Biochemist: The target is endoribonuclease YbeY from the Patescibacteria group: MITVLVRTESHFPVGRNKIQKAVVDALSDTVKRDTEVSVSIVGDRQMKQLNKQYRDKDYATDVLSFGLNDPTHDGTPFVESPDGVLRLGDIVVSYPQAVEEAAAENKMVDDQIVFLVLHGLNHLLGIHHPE

The starting nanobody, numbered sequentially, is: QVQLQESGGGLVQAGGSLRLSCTTSGRTSGILSISWFRQAPGEEREFVGAISLISGVTYYADSVKGRFTISRDNAKNTFYLQMNSLKTEDTAVYYCAAVVQRPGDDYGQTSYWGQGTQVTVSS

This is the structural model for those sequences.
Amino acid sequence: MITVLVRTESHFPVGRNKIQKAVVDALSDTVKRDTEVSVSIVGDRQMKQLNKQYRDKDYATDVLSFGLNDPTHDGTPFVESPDGVLRLGDIVVSYPQAVEEAAAENKMVDDQIVFLVLHGLNHLLGIHHPE
Amino acid sequence: QVQLQESGGGLVQAGGSLRLSCTTSGRTSGILSISWFRQAPGEEREFVGAISLISGVTYYADSVKGRFTISRDNAKNTFYLQMNSLKTEDTAVYYCAAVVQRPGDDYGQTSYWGQGTQVTVSS
């Protein structure tokens, strides 16, 4: 079972089901156990605060991701949960940034949000793109 | 570096309650989550629950759901595990652990563990 917890700051009009379906589809061929992930859609004030606190950058960005497990082989690994649930962590997307990027690329906002969410999901799975 | 210290363990009768504390110090602004684990003698370490400092979401193992609650005291960098309706099966050493954003690596995390506190539930 894949559980996608979608939360929105303020009253941002997001397609929650579209986000959930996209994440479930992306995970269905990758994970073999019950998996949980959090997606938060936020404004630029909260995004800037997170980016400053965790990335030392004093500006809002479009997506951040934060893992709940430690993928390194040289540190103290989190014990995989004995209940068989893989808890990936948190994906945070800026709604205003997604709107601006969607407009610039002539895309629907929900499509841009899904794109950013899936980018953040790749980071949680340890998939890094060299851009 | 993040240091964690558990406290509040002890002996309690079945059906009773106990509150554990996890006090964090050091580079606490980098903490992403706090988790609780437990280990009984001769058993593997078991996940109990966690809280994300990013979203505020709490997670619980099925075995403790509805009985245990994780909360935070923002003023003291302290996290609590409130354990209610305790059972003899809850007897274990309880550990808190932090996932921390690795310094200088935006995509890397590491973890730190406390030394543990013993909880013993007698019948």

Structural biologist: All the structures and binding outcomes here are computer predictions, not measurements.

Biochemist: What happens with asparagine in place of Ser55 and tryptophan in place of Val99?

Structural biologist: Predicted affinity is far lower. In CDR2, Ser55 hydrogen-bonds to target Asp90, whereas asparagine bonds to target Arg7, Ser38 and Ser40. In CDR3, tryptophan keeps valine's contact with target Phe78 and adds Asp70. Losing the hydroxyl–carboxylate bond may hurt, but so may the added bulk.

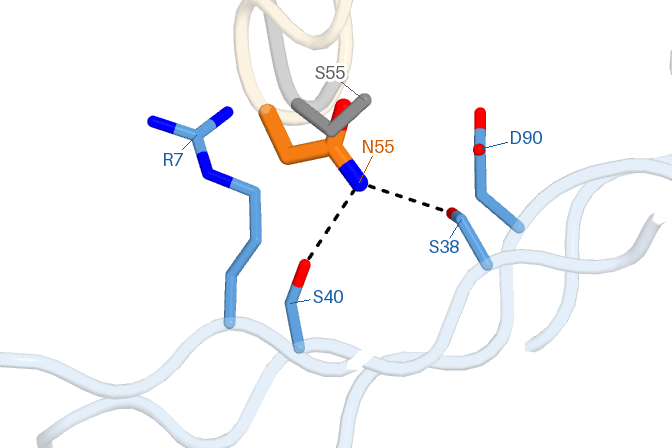
Asparagine (orange) in place of Ser55 (gray), with target Arg7, Ser38, Ser40 and Asp90 (blue). These views use one predicted model apiece and draw its polar contacts as dashes; the description keeps to bonds found in a majority of the models.

Biochemist: And arginine in place of Gly30?

Structural biologist: The modelled interface improves, making this the parent for subsequent swaps. The CDR1 glycine only grazes target Tyr54. Arginine lies against that residue, hydrogen-bonds to its backbone and pairs its positive charge with target Asp56.

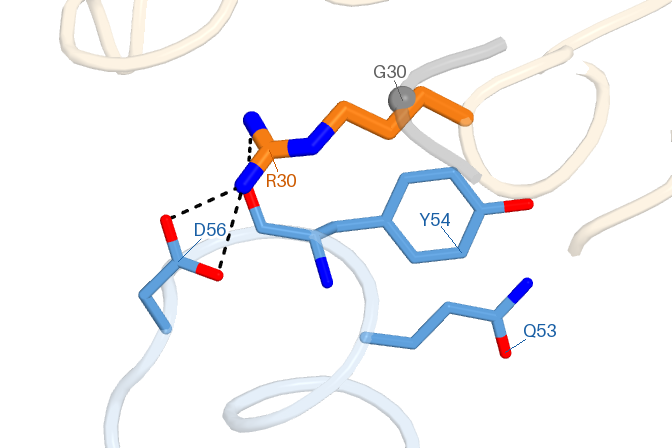
Arginine in place of Gly30, with target Tyr54 and Asp56.

Biochemist: Arginine in place of Ile54, with tryptophan in place of Val57?

Structural biologist: That is a large predicted loss. In CDR2, Ile54 nestles against target Tyr54, Phe66 and Asp90, and Val57 against target Leu5. Neither replacement can be placed reliably, so crowding is only a possible explanation.

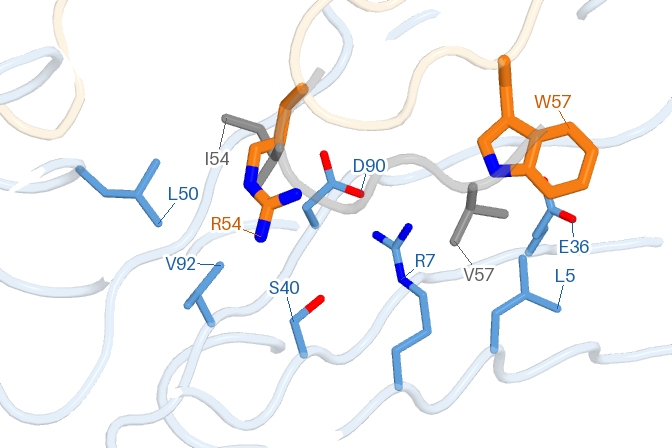
Arginine and tryptophan in place of Ile54 and Val57, with target Leu5 and Asp90.

Biochemist: What about asparagine in place of both Arg30 and Asp106?

Structural biologist: This is expected to be a weaker binder. Position 30 loses its salt bridge to target Asp56, while position 106, in CDR3, trades its bridge to target Arg55 for a hydrogen bond. Removing either charge could be responsible.

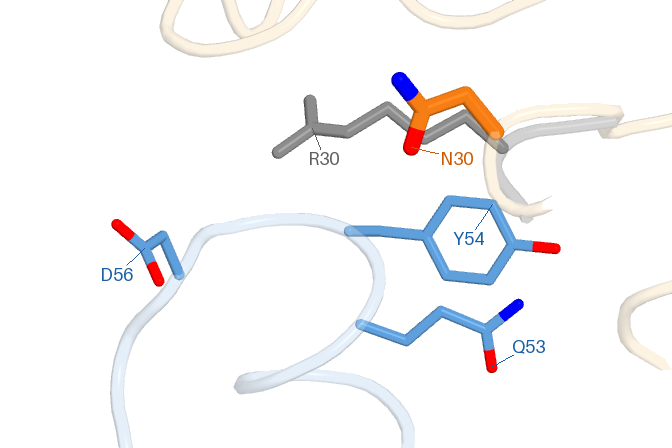
Asparagine in place of Arg30, with target Tyr54 and Asp56.

Biochemist: Alanine in place of Ser33, and aspartate in place of Tyr107?

Structural biologist: Predicted affinity is higher, and both swaps join the parent. In CDR1, Ser33 only brushes target Leu68, whereas alanine's methyl meets target Phe78. In CDR3, aspartate keeps tyrosine's hydrogen bond to target His123 but rests against Ile127 instead of His123 and His128. The nanobody also shifts, and neither swap can take sole credit.

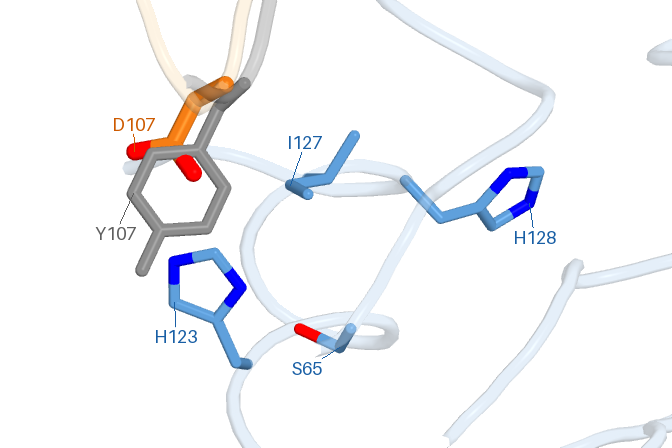
Aspartate in place of Tyr107, with target His123, Ile127 and His128.

Biochemist: Serine in place of Tyr59, plus tyrosine in place of Arg102?

Structural biologist: The modelled interface deteriorates. In CDR2, serine hydrogen-bonds to target Glu36 and Arg87, but the ring that covered them is gone. In CDR3, Tyr102 loses arginine's hydrogen bond to target Thr72. Either loss could matter.

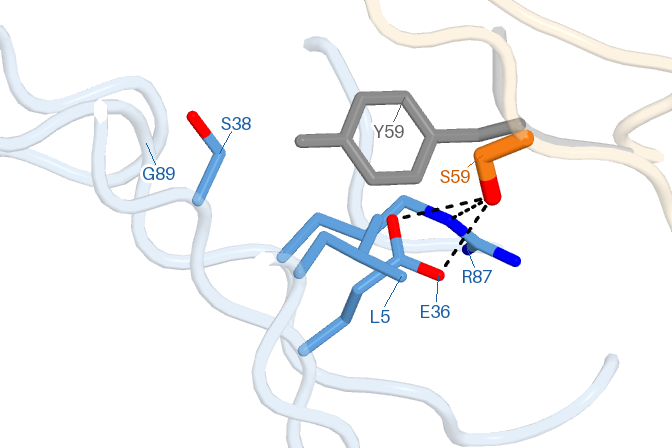
Serine in place of Tyr59, with target Glu36 and Arg87.

Biochemist: How about tyrosine in place of Arg30 and proline in place of Thr110?

Structural biologist: The pair is computed to be strongly unfavorable. Tyrosine cannot replace the salt bridge to target Asp56. Neither residue at 110 engages the target steadily, but proline may distort CDR3, since binder Asp106 and Asp107 lose their bonds to target Arg55 and His123.

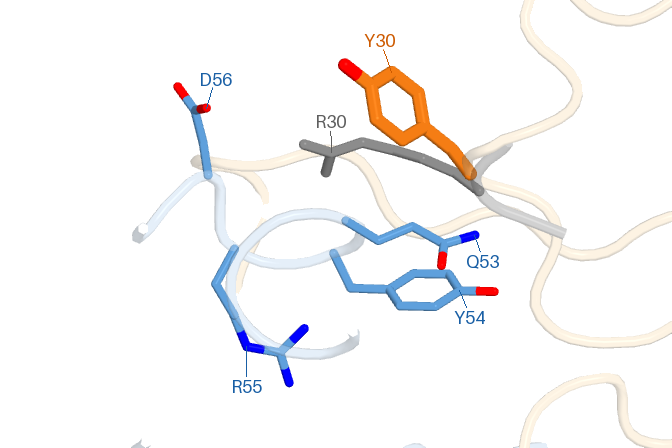
Tyrosine in place of Arg30, with target Tyr54 and Asp56.

Biochemist: Threonine in place of Ser111?

Structural biologist: Predicted affinity is about the same, so the parent stays. This CDR3 serine merely skims target Gly75, and threonine finds no lasting partner.

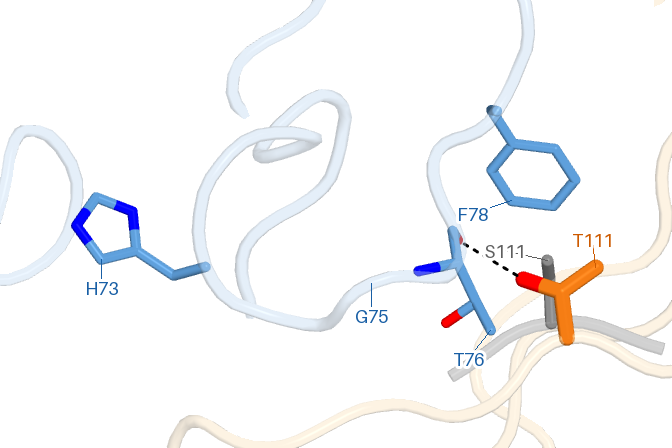
Threonine in place of Ser111, with target Gly75.

Biochemist: Histidine in place of Arg30, together with valine in place of Ala33?

Structural biologist: This design is expected to be a much weaker binder. Histidine bonds to the backbone of target Gln53 but gives up arginine's hold on Tyr54 and Asp56. Valine still meets target Phe78, so the lost charge pair is a plausible cause, though valine's size may contribute.

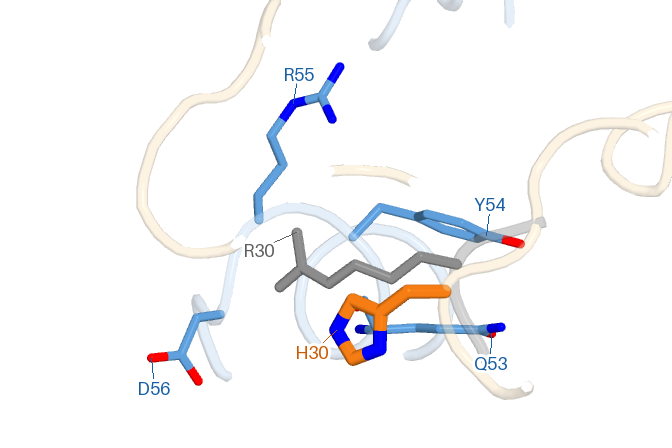
Histidine in place of Arg30, with target Gln53, Tyr54 and Asp56.

Biochemist: And alanine in place of Thr110?

Structural biologist: That is a predicted loss. Neither side chain makes lasting contact with the target, so the contacts do not explain it.

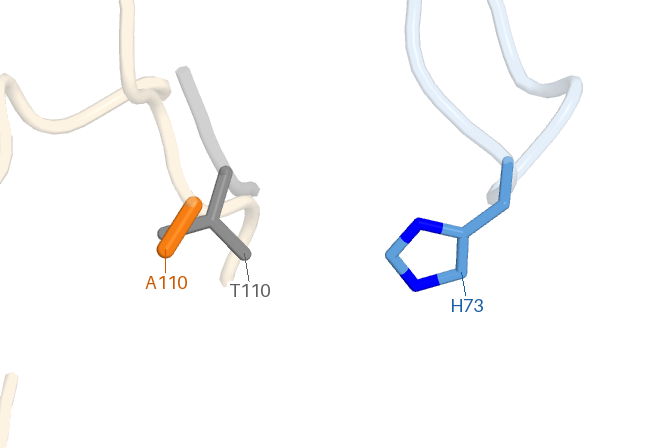
Alanine in place of Thr110, with target His73.

Biochemist: Threonine in place of Gln109?

Structural biologist: The swap is computed to be neutral and is not kept. The CDR3 glutamine hydrogen-bonds with target Gly67 and Asp70, while the shorter threonine hardly reaches that loop. New contacts elsewhere, including binder Val57 against target Arg7, may compensate.

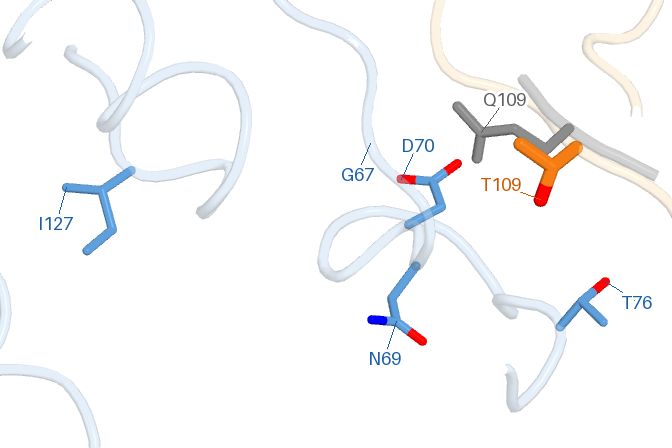
Threonine in place of Gln109, with target Gly67 and Asp70.

Biochemist: What of tryptophan in place of Arg30 and phenylalanine in place of Tyr59?

Structural biologist: The modelled interface deteriorates sharply. Tryptophan scarcely meets target Tyr54 and offers Asp56 no charge. Phenylalanine, lacking the hydroxyl, keeps target Arg87 but loses Glu36. The nanobody also moves, further blurring each swap's share.

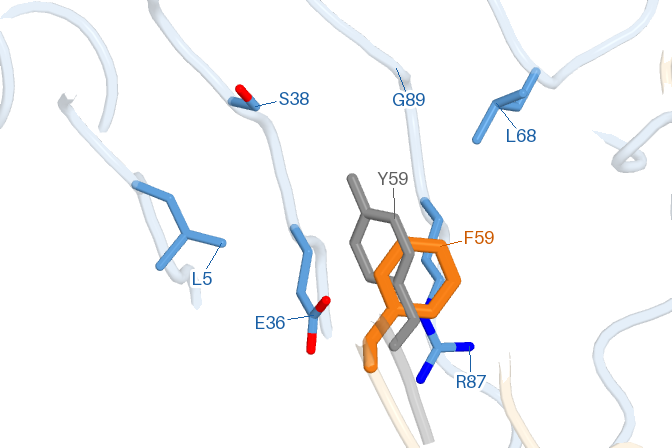
Phenylalanine in place of Tyr59, with target Glu36 and Arg87.

Biochemist: Valine in place of Leu32, with leucine in place of Tyr59?

Structural biologist: Predicted affinity is lower. In CDR1, valine preserves the contacts with target Tyr54 and Phe66. Leu59 retains target Arg87 but not Glu36, suggesting that a purely nonpolar side chain suits this charged patch poorly, although valine may share the blame.

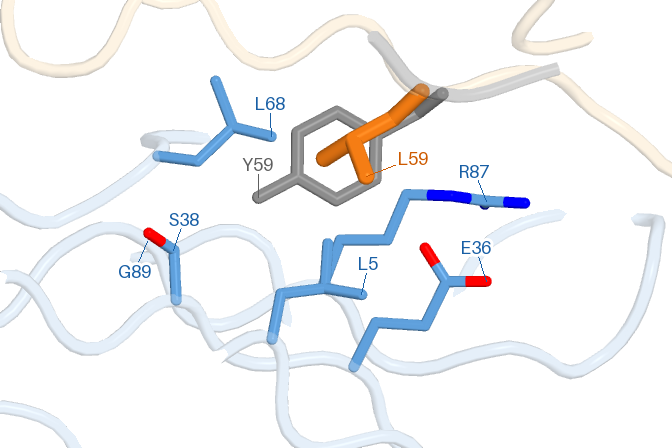
Leucine in place of Tyr59, with target Glu36 and Arg87.

Biochemist: Serine in place of Leu32?

Structural biologist: This is expected to be a stronger binder and becomes the parent. Serine keeps target Tyr54 but releases Phe66. The nanobody resettles, bringing its Gln101 against target Tyr54 and its Tyr59 against target Leu68, while its Asp106 leaves target Arg55. The small, polar side chain may permit a better overall fit.

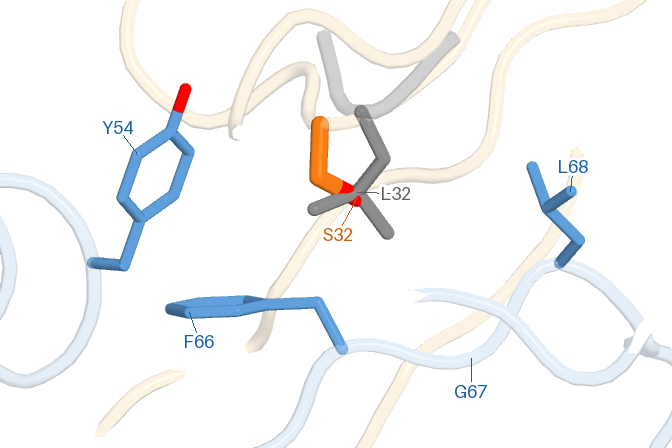
Serine in place of Leu32, with target Tyr54, Phe66 and Leu68.

Biochemist: Threonine in place of Asp106?

Structural biologist: There is no clear predicted gain or loss, and the parent stands. Asp106 now only brushes target His123, so threonine's lack of a partner probably costs little.

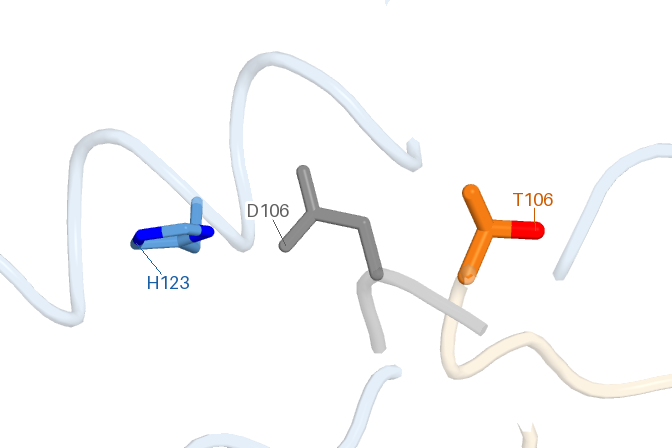
Threonine in place of Asp106, with target His123.

Biochemist: How does leucine in place of Ser29 fare?

Structural biologist: Predicted affinity holds level, so serine stays. This CDR1 position bonds to target Gln53 through its own backbone, which either residue can do. Leucine's extra packing there brings no evident benefit.

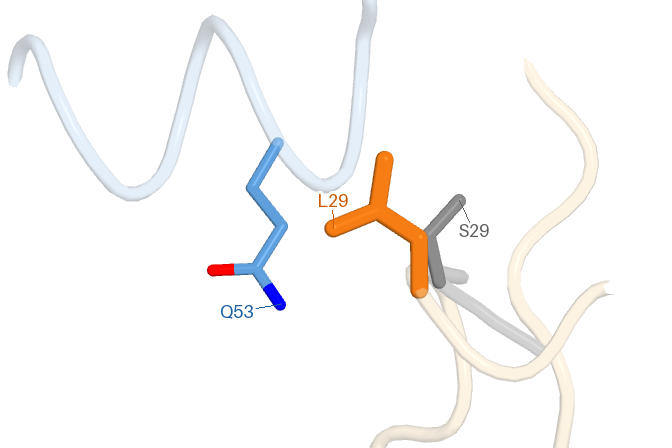
Leucine in place of Ser29, with target Gln53.

Biochemist: Glycine in place of Asp106, and asparagine in place of Asp107?

Structural biologist: Together they are computed to be neutral, and neither is kept. Glycine gives up only a glancing contact with target His123. Asparagine loses Asp107's salt bridge to target Arg55 but still lies against it, suggesting that this charge pair is dispensable.

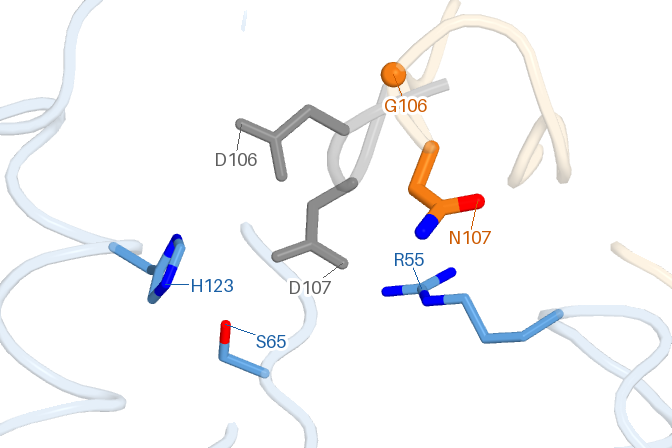
Glycine and asparagine in place of Asp106 and Asp107, with target Arg55 and His123.

Biochemist: Histidine in place of Tyr59?

Structural biologist: Predicted affinity is essentially unchanged, and tyrosine stays. Histidine likewise rests against target Leu68 and Arg87, and it hydrogen-bonds to Glu36, so another polar ring appears to serve.

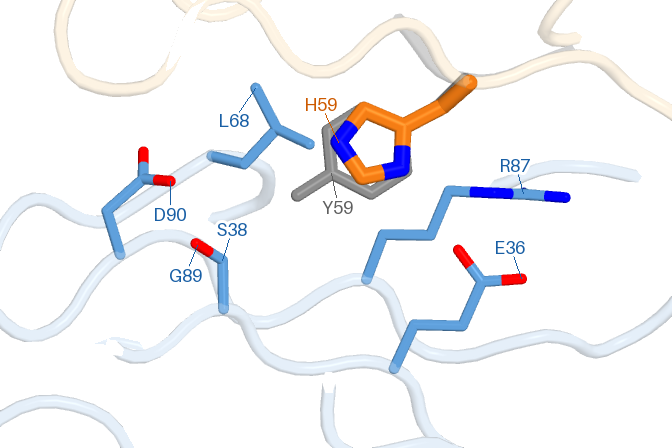
Histidine in place of Tyr59, with target Glu36, Leu68 and Arg87.

Biochemist: Which design comes out best overall?

Structural biologist: The one with arginine in place of Gly30, serine in place of Leu32, alanine in place of Ser33 and aspartate in place of Tyr107. Its interface is confidently modelled, and its predicted affinity is far higher than at the start: QVQLQESGGGLVQAGGSLRLSCTTSGRTSRISAISWFRQAPGEEREFVGAISLISGVTYYADSVKGRFTISRDNAKNTFYLQMNSLKTEDTAVYYCAAVVQRPGDDDGQTSYWGQGTQVTVSS

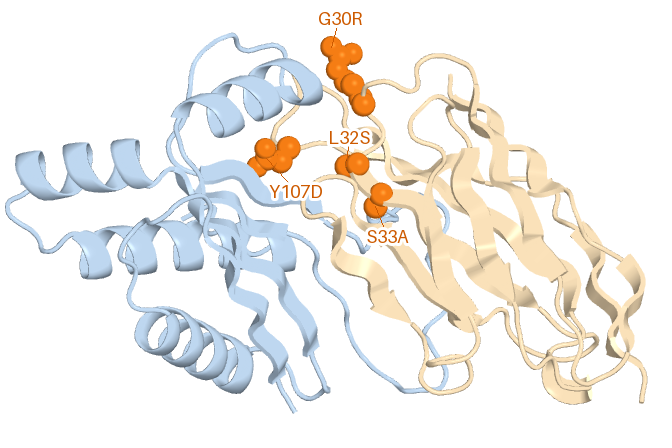
The final complex, with the target pale blue, the binder pale orange and the changed side chains as orange spheres.

Biochemist: So what does this target want from a binder?

Structural biologist: In CDR1, the predictions favor arginine at 30, reaching target Asp56; every design replacing it fares worse, though each carries another swap. They also favor serine at 32 beside target Tyr54 and, as a pair, alanine at 33 with aspartate at 107.

In CDR2, they favor a polar ring at 59, tyrosine or histidine, across target Glu36, Leu68 and Arg87. Paired swaps suggest keeping binder Ser55 for target Asp90, and compact hydrophobic side chains at 54, against target Tyr54 and Phe66, and at 57, against target Leu5.

CDR3 is more forgiving, tolerating the swaps at 109 and 111 and, once Ser32 is present, at 106 and 107. The predictions argue against replacing Thr110 and, less certainly, against adding bulk at 54, 57 or 99.